Designing a minibinder for a Helicobacter fucosyltransferase

The target is a putative alpha-1,2-fucosyltransferase from Helicobacter, or possibly one domain of it.

Target sequence: MRIAPKPLYQILQALLPSNRKAHPYKSTITEAKLGEAIPLHSITSDTRVFGYYGNLSYIKGLKEILRRDFTCPLTPANRNLQAQIQATPNATFIHIRRGDYLRLWQYLELGKAYYECAITQVLKALGGGVHFFVFSNDIAWCKQEFLGLLDRDVYAGCSFSFIDNNDESNPTQELMLMRSCQHAITANSTFSWWAAYLIENPHKIVIMPSIHLLDEPDCTINIMPDDWIVLNPTWGNQVC

Starting binder sequence: SRAAEIARLDTRGALLKIALDMYKENQADMSAEDQKWVQDSMAEILRNLEAGSAGLPMSEQYKQNLRDVADVLASQ

Every structure here is a computer model of binder and target together, so the binding outcomes are predictions rather than measurements.

1. Problem: What do L15I, in the binder's first helix, and Q61R, in its third, do to the starting design? Solution: Together they are expected to help. Ile15 keeps the old leucine's hydrophobic contacts with the target's Leu15, Ile211 and Pro217, but gives up Leu214. Arg61 lies against the target's Trp235 and Asn237, just as glutamine does. The stiffer, beta-branched isoleucine may fit better, or arginine may suit the tryptophan ring, but the contacts alone don't explain the gain. Both mutations are kept, and this design becomes the parent, the one that new variants are made from and compared with.

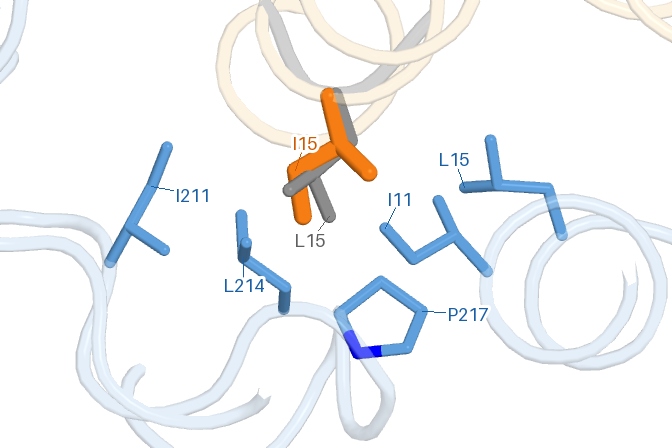
L15I beside the target's Leu15, Ile211, Leu214 and Pro217, with the old side chain in gray, the new one in orange and target residues in blue. Each close-up shows one of several predicted models, with close polar atoms joined by dashes; the text counts only contacts that most of the models share.

2. Problem: How does the parent respond to R8H and E25V, both in helix 1? Solution: The pair is expected to hurt badly. In the parent, Arg8 only grazes the target's Asp218 and Ile221, and Glu25 has no lasting contact. The variant cannot be placed on the target with confidence, which such light contacts don't explain. Losing two charged, helix-friendly residues may unsettle the binder itself.

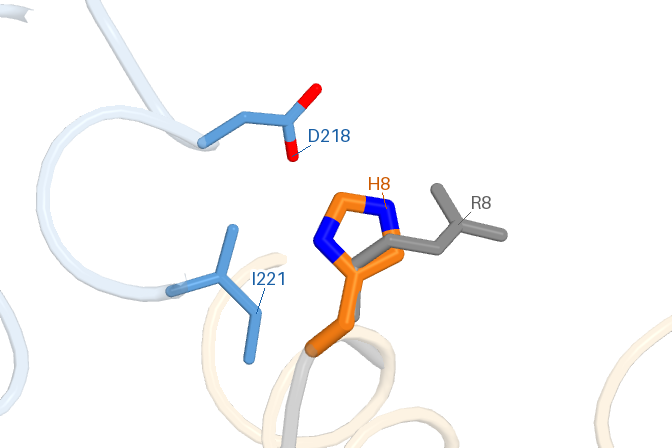
R8H near the target's Asp218 and Ile221, with the variant overlaid on the parent's pose.

3. Problem: What about L16W and N26Q, also in helix 1? Solution: Predicted binding is essentially unchanged. The binder's Leu16 brushes the target's Leu12 and Leu15, and the much larger tryptophan brushes only Leu15. Gln26 just reaches the target's Pro5 and Leu8, where asparagine has no steady partner. Both positions seem to lie at the rim, where extra size buries little. The parent stays.

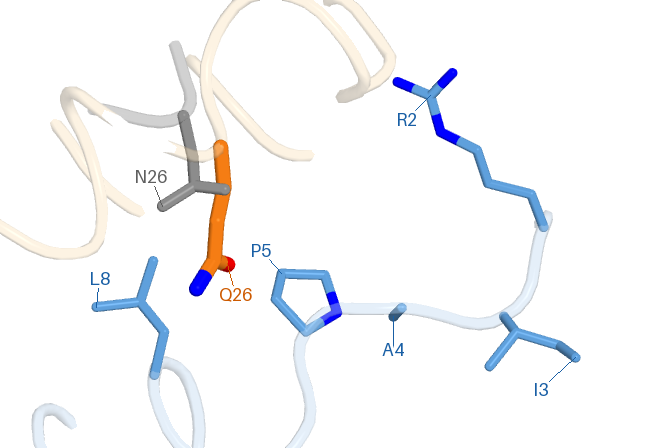
N26Q near the target's Arg2, Pro5 and Leu8.

4. Problem: Do I15M and D29E, both in helix 1, change the outlook? Solution: Yes, they are expected to hurt. Met15 still meets the target's Leu15 and Pro217, but trades Ile211 for Ile11. Glu29 rests against the target's Arg2, as aspartate does. Nearby, the binder's Arg12 loses its hydrogen bond to the backbone of target Leu15. Flexible methionine may fill this hydrophobic patch less snugly, though its effect can't be separated from that of D29E. Neither is kept.

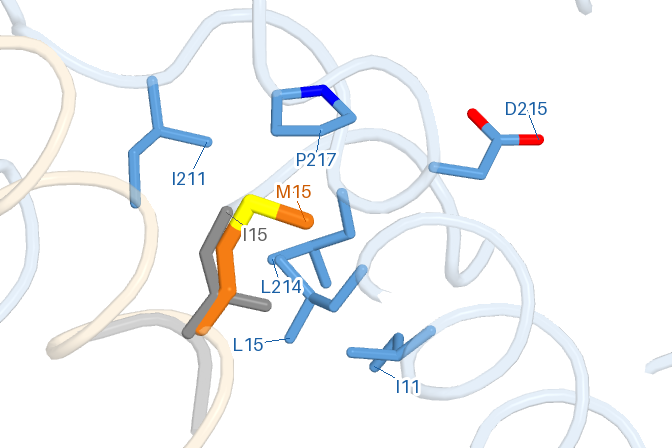
I15M among the target's Ile11, Leu15, Ile211 and Pro217.

5. Problem: What follows from R12K in helix 1 and D34E in helix 2? Solution: They are expected to make no real difference. Lys12 preserves the salt bridge to the target's Asp218 and the contact with its Leu15. It loses arginine's backbone hydrogen bond and swaps target Pro217 for Ile221. Glu34, like aspartate, hydrogen-bonds to the target's Tyr9 and lies against it. Each mutation keeps its charge and main polar partner, which probably explains the tie. The parent is unchanged.

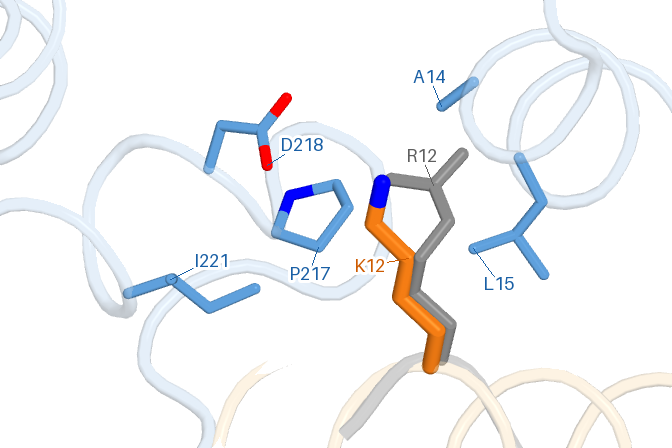
R12K with the target's Leu15, Pro217, Asp218 and Ile221.

6. Problem: How does I15L fare alongside N48G in helix 2? Solution: This combination is expected to hurt. Leucine, the starting residue, regains the target's Leu214 while holding its Leu15, Ile211 and Pro217, so touching more residues is no guarantee of improvement. Gly48 loses asparagine's faint contact with target Pro17, and glycine tends to weaken helices. A preference for Ile15 would agree with round 1, but the glycine could also be responsible. Both are dropped.

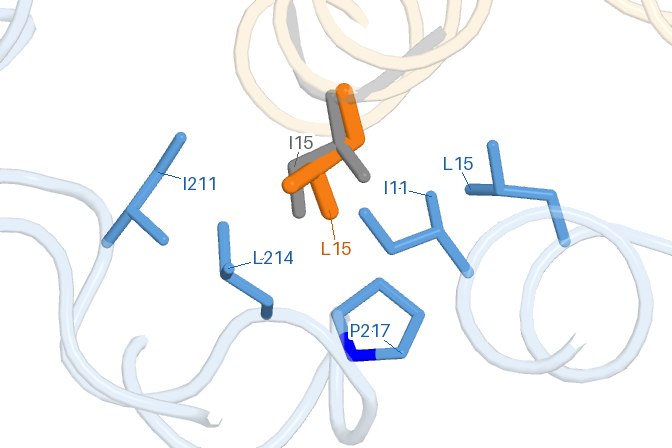
I15L against the target's Leu15, Ile211, Leu214 and Pro217.

7. Problem: What is the effect of I18K in helix 1 with N65H in helix 3? Solution: The mutations are expected to hurt. The binder's Ile18 nestles against the target's Leu108 and Leu214, whereas lysine only skims Leu214. His65 retains asparagine's contact with target Trp235, although the binder's Lys17 loses its own. Putting a charge where a hydrophobic side chain meets leucines is a plausible cause, and the parent stands.

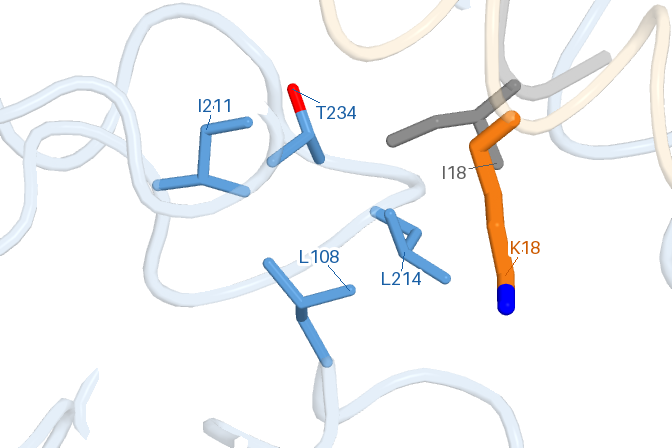
I18K near the target's Leu108 and Leu214.

8. Problem: Where do R8K and A28N, both in helix 1, leave the design? Solution: About level with the parent in predicted binding. Lys8 skims the target's Asp218 and Ile221 much as arginine does, and Asn28 gives up only a slight touch on the target's Arg2. Set beside round 2, this suggests that a long, positive side chain is enough at position 8, though it doesn't show that histidine caused that setback. Neither mutation carries forward.

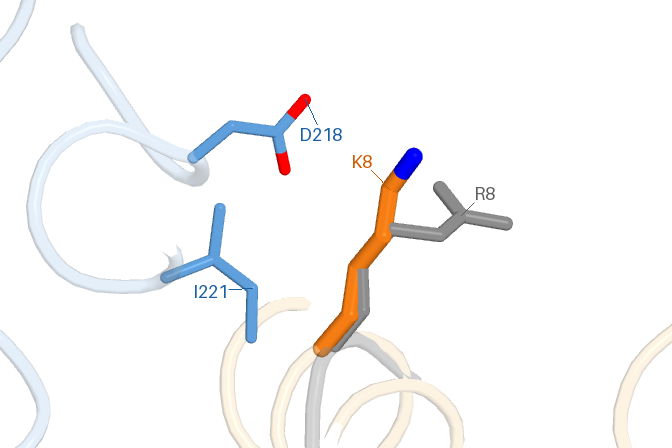
R8K beside the target's Asp218 and Ile221.

9. Problem: What happens with L16I in helix 1 and E44W in helix 2? Solution: They are expected to hurt. Ile16 only brushes the target's Leu15. Trp44 keeps glutamate's contact with target Leu16 and adds Pro17, but the binder's Ser41 and Ile45 both come away from target Leu12, and its Arg12 loses the backbone hydrogen bond. The bulky ring may gain at the edge while loosening the center, though L16I could contribute. The parent is retained.

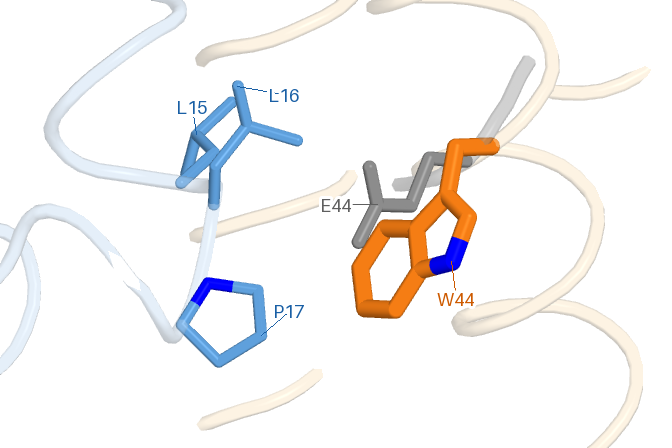
E44W next to the target's Leu15, Leu16 and Pro17.

10. Problem: What comes of A7I in helix 1 and S41V in helix 2? Solution: The pair is expected to help. Ala7 hardly reaches the target's Ile221, Val239 and Cys240, while isoleucine settles against its Ile221, Met224 and Val230. Val41 loses serine's contact with target Leu12 but offers target Leu16 a nonpolar neighbor. Elsewhere, the binder's Asp10 gains a hydrogen bond to target Asn232, and its Arg12 sits near the like-charged target Lys21. Better coverage of hydrophobic surface is the likely benefit, and either mutation may supply it. This variant becomes the parent.

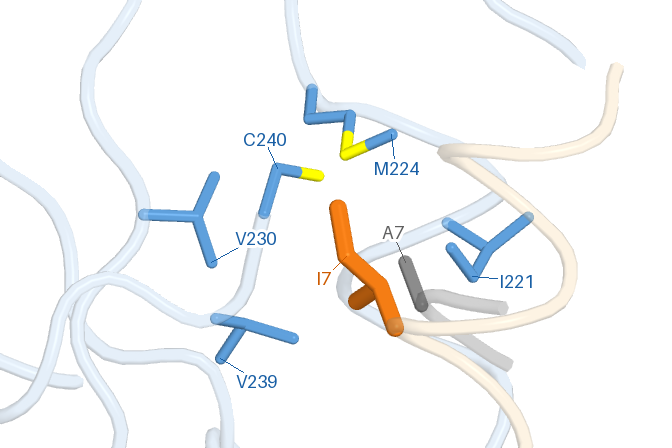
A7I with the target's Ile221, Met224, Val230, Val239 and Cys240.

11. Problem: How do I7A and I18R, both in helix 1, play out? Solution: They are expected to hurt a great deal. Ala7 abandons the target's Ile221, Met224 and Val230, touching only Cys240. Arg18 keeps target Leu108 and adds Leu214, but brings a charge to those leucines, as lysine does in round 7. The binder's Asp29 also loses a salt bridge to target Arg2. The result fits a preference for hydrophobic bulk at both positions, without showing which matters more. The parent keeps both isoleucines.

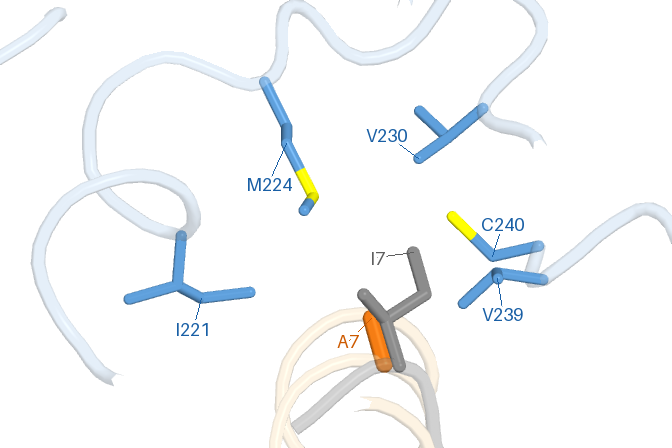
I7A facing the target's Ile221, Met224, Val230 and Cys240.

12. Problem: What do Y23I and N26Y do, further along helix 1? Solution: Expect them to hurt. Ile23 still meets the target's Leu8, and Tyr26 makes firmer contact with target Pro5 than asparagine does. However, the binder's Asp29 loses its salt bridge to target Arg2, and its Asp34 stops leaning on target Tyr9. Moving the aromatic ring may disturb how this end of the binder sits. Both mutations are set aside.

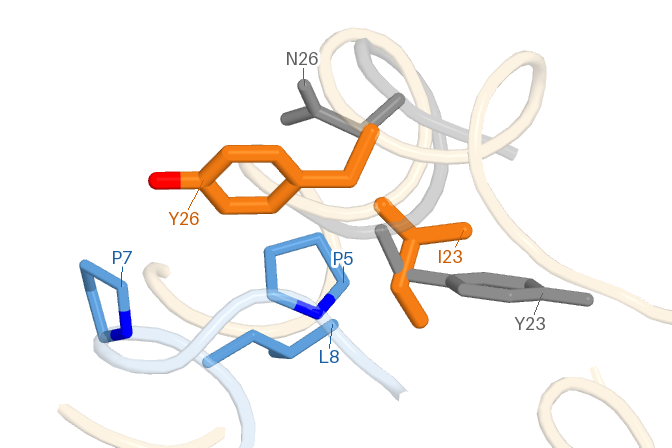
N26Y and Y23I near the target's Pro5, Pro7 and Leu8.

13. Problem: How does the design take R12I in helix 1 and R61E in helix 3? Solution: These are expected to hurt severely. The binder adopts a different pose. Ile12 touches the target's Leu15, but loses Pro217 and the salt bridge to Asp218. Glu61 leaves target Trp235 for Arg97 and Ser189, hydrogen-bonding to the serine. Given that lysine is tolerated in round 5, positive charge at position 12 may help fix the pose, though the charge reversal at 61 could matter as much. Both arginines stay.

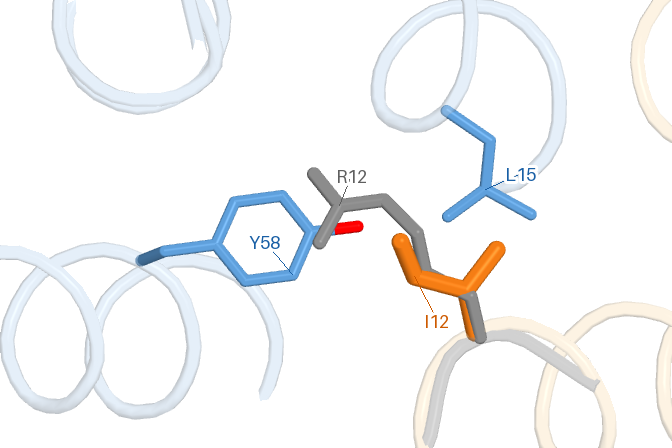
R12I with the target's Leu15 and Tyr58, with the parent overlaid on the new pose.

14. Problem: What results from I15V in helix 1 and D34Q in helix 2? Solution: The two are expected to hurt. In this parent, Ile15 contacts the target's Leu15, Ile211, Leu214 and Pro217, and the shorter valine loses Leu214 and Pro217. Gln34 forfeits the hydrogen bond to target Tyr9, which both aspartate and glutamate make. A new salt bridge from the binder's Arg8 to target Asp218 apparently cannot compensate, and the variant is discarded.

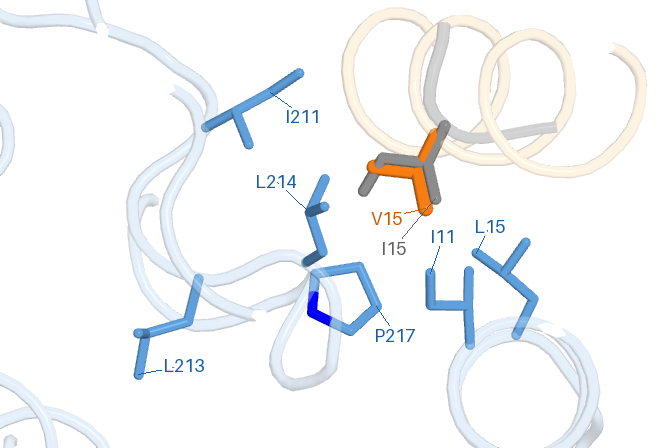
I15V among the target's Leu15, Ile211, Leu214 and Pro217.

15. Problem: What about A19D in helix 1 with N65S in helix 3? Solution: Here the mutations are expected to hurt considerably. The binder's Ala19 sits against target Leu12, and aspartate pushes a negative charge among the target's Leu8, Ile11 and Leu12. The binder's Tyr23 loses target Leu8, and its Trp37 loses target Leu12. Ser65 still contacts target Trp235, so burying a charge without a partner is the likelier cause. The parent stays.

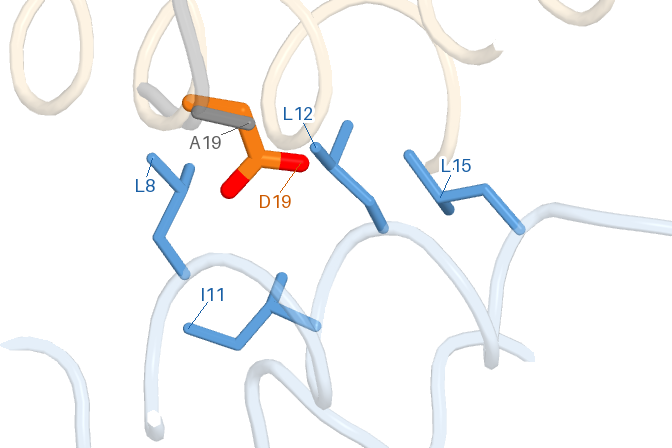
A19D beside the target's Leu8, Ile11, Leu12 and Leu15.

16. Problem: How do L16T in helix 1 and I45A in helix 2 affect the parent? Solution: They are expected to hurt substantially. The binder's Leu16 now rests on target Leu15, which threonine hardly reaches. Ile45 spans the target's Leu12, Leu15 and Leu16, while alanine manages only a light touch on Leu16. Shrinking both side chains probably leaves this run of leucines poorly covered, so neither change is adopted.

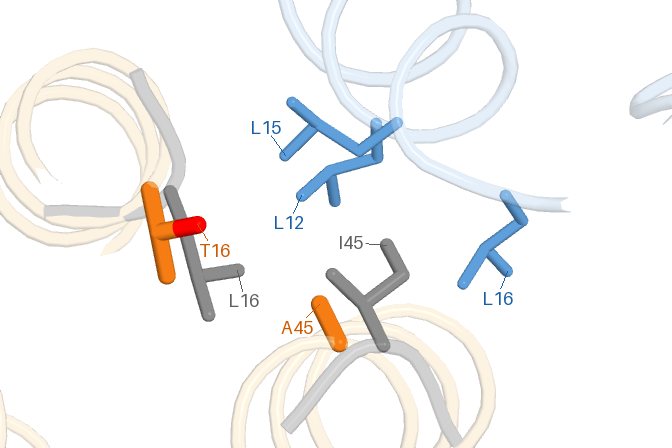
I45A and L16T facing the target's Leu12, Leu15 and Leu16.

17. Problem: What follows from W37V in helix 2 and Y62E in helix 3? Solution: The pair is expected to hurt heavily. Trp37 covers the target's Tyr9, Leu12 and Gln13. In the variant, the pose shifts and Val37 meets target Ile29 instead. Glu62 loses tyrosine's glancing contact with target Trp235, and the binder's Ile7 slips off target Ile221. The broad tryptophan ring looks like an anchor, although Tyr62 may also support the binder's fold. The parent keeps both.

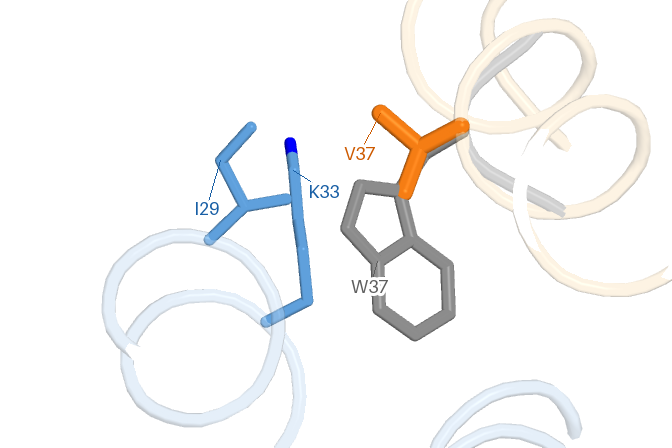
W37V near the target's Ile29 and Lys33, with the parent overlaid on the new pose.

18. Problem: What do I15W and I18L, both in helix 1, bring? Solution: They are expected to hurt sharply. No reliable pose emerges, so there are no new contacts to inspect. In the parent, Ile15 fits among the target's Leu15, Ile211, Leu214 and Pro217, and Ile18 rests on target Leu108. Tryptophan may simply be too big for that space, though the milder I18L is not tested alone. Neither is kept.

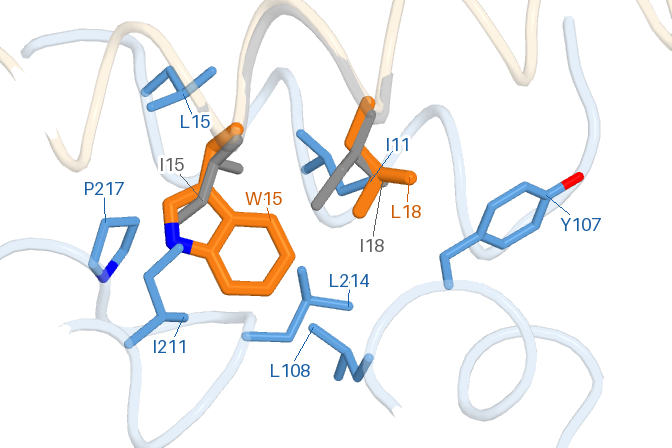
I15W and I18L with the target's Leu15, Leu108, Ile211, Leu214 and Pro217.

The best design is the parent from round 10, which carries A7I, L15I, S41V and Q61R. It has a confidently modeled interface and is predicted to bind far better than the starting design.

Final binder sequence: SRAAEIIRLDTRGAILKIALDMYKENQADMSAEDQKWVQDVMAEILRNLEAGSAGLPMSERYKQNLRDVADVLASQ

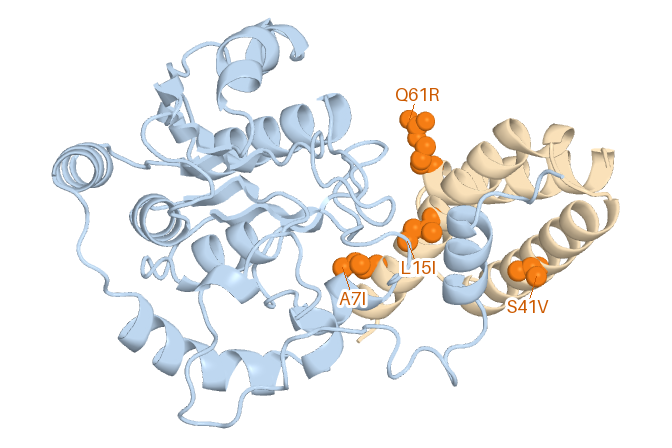
The whole final complex, with the target in pale blue, the binder in pale orange and the side chains that differ from the start as orange spheres.

What does this target want from a binder? Every round changes two residues, so single-position preferences remain inferences, but the predictions favor well-fitted hydrophobic side chains above all. On binder helix 1, that means isoleucine at 7 for the target's Ile221, Met224 and Val230, isoleucine at 15 for the patch around target Leu15 and Ile211, and a nonpolar residue at 18 for target Leu108. The target's helix bearing Leu8, Leu12 and Leu16 is covered by the binder's small Ala19, along with Met22, Tyr23, Trp37, Val38, Val41, Met42 and Ile45.

Around that core, the models favor arginine or lysine at binder position 12 for target Asp218, and aspartate or glutamate at 34 for target Tyr9. The binder's Arg61 and Asn65 lie against target Trp235. They disfavor charges at binder positions 18 and 19, smaller side chains at 7, 37 and 45, a shorter or much bulkier one at 15, and removing the positive charges at 12 and 61 together.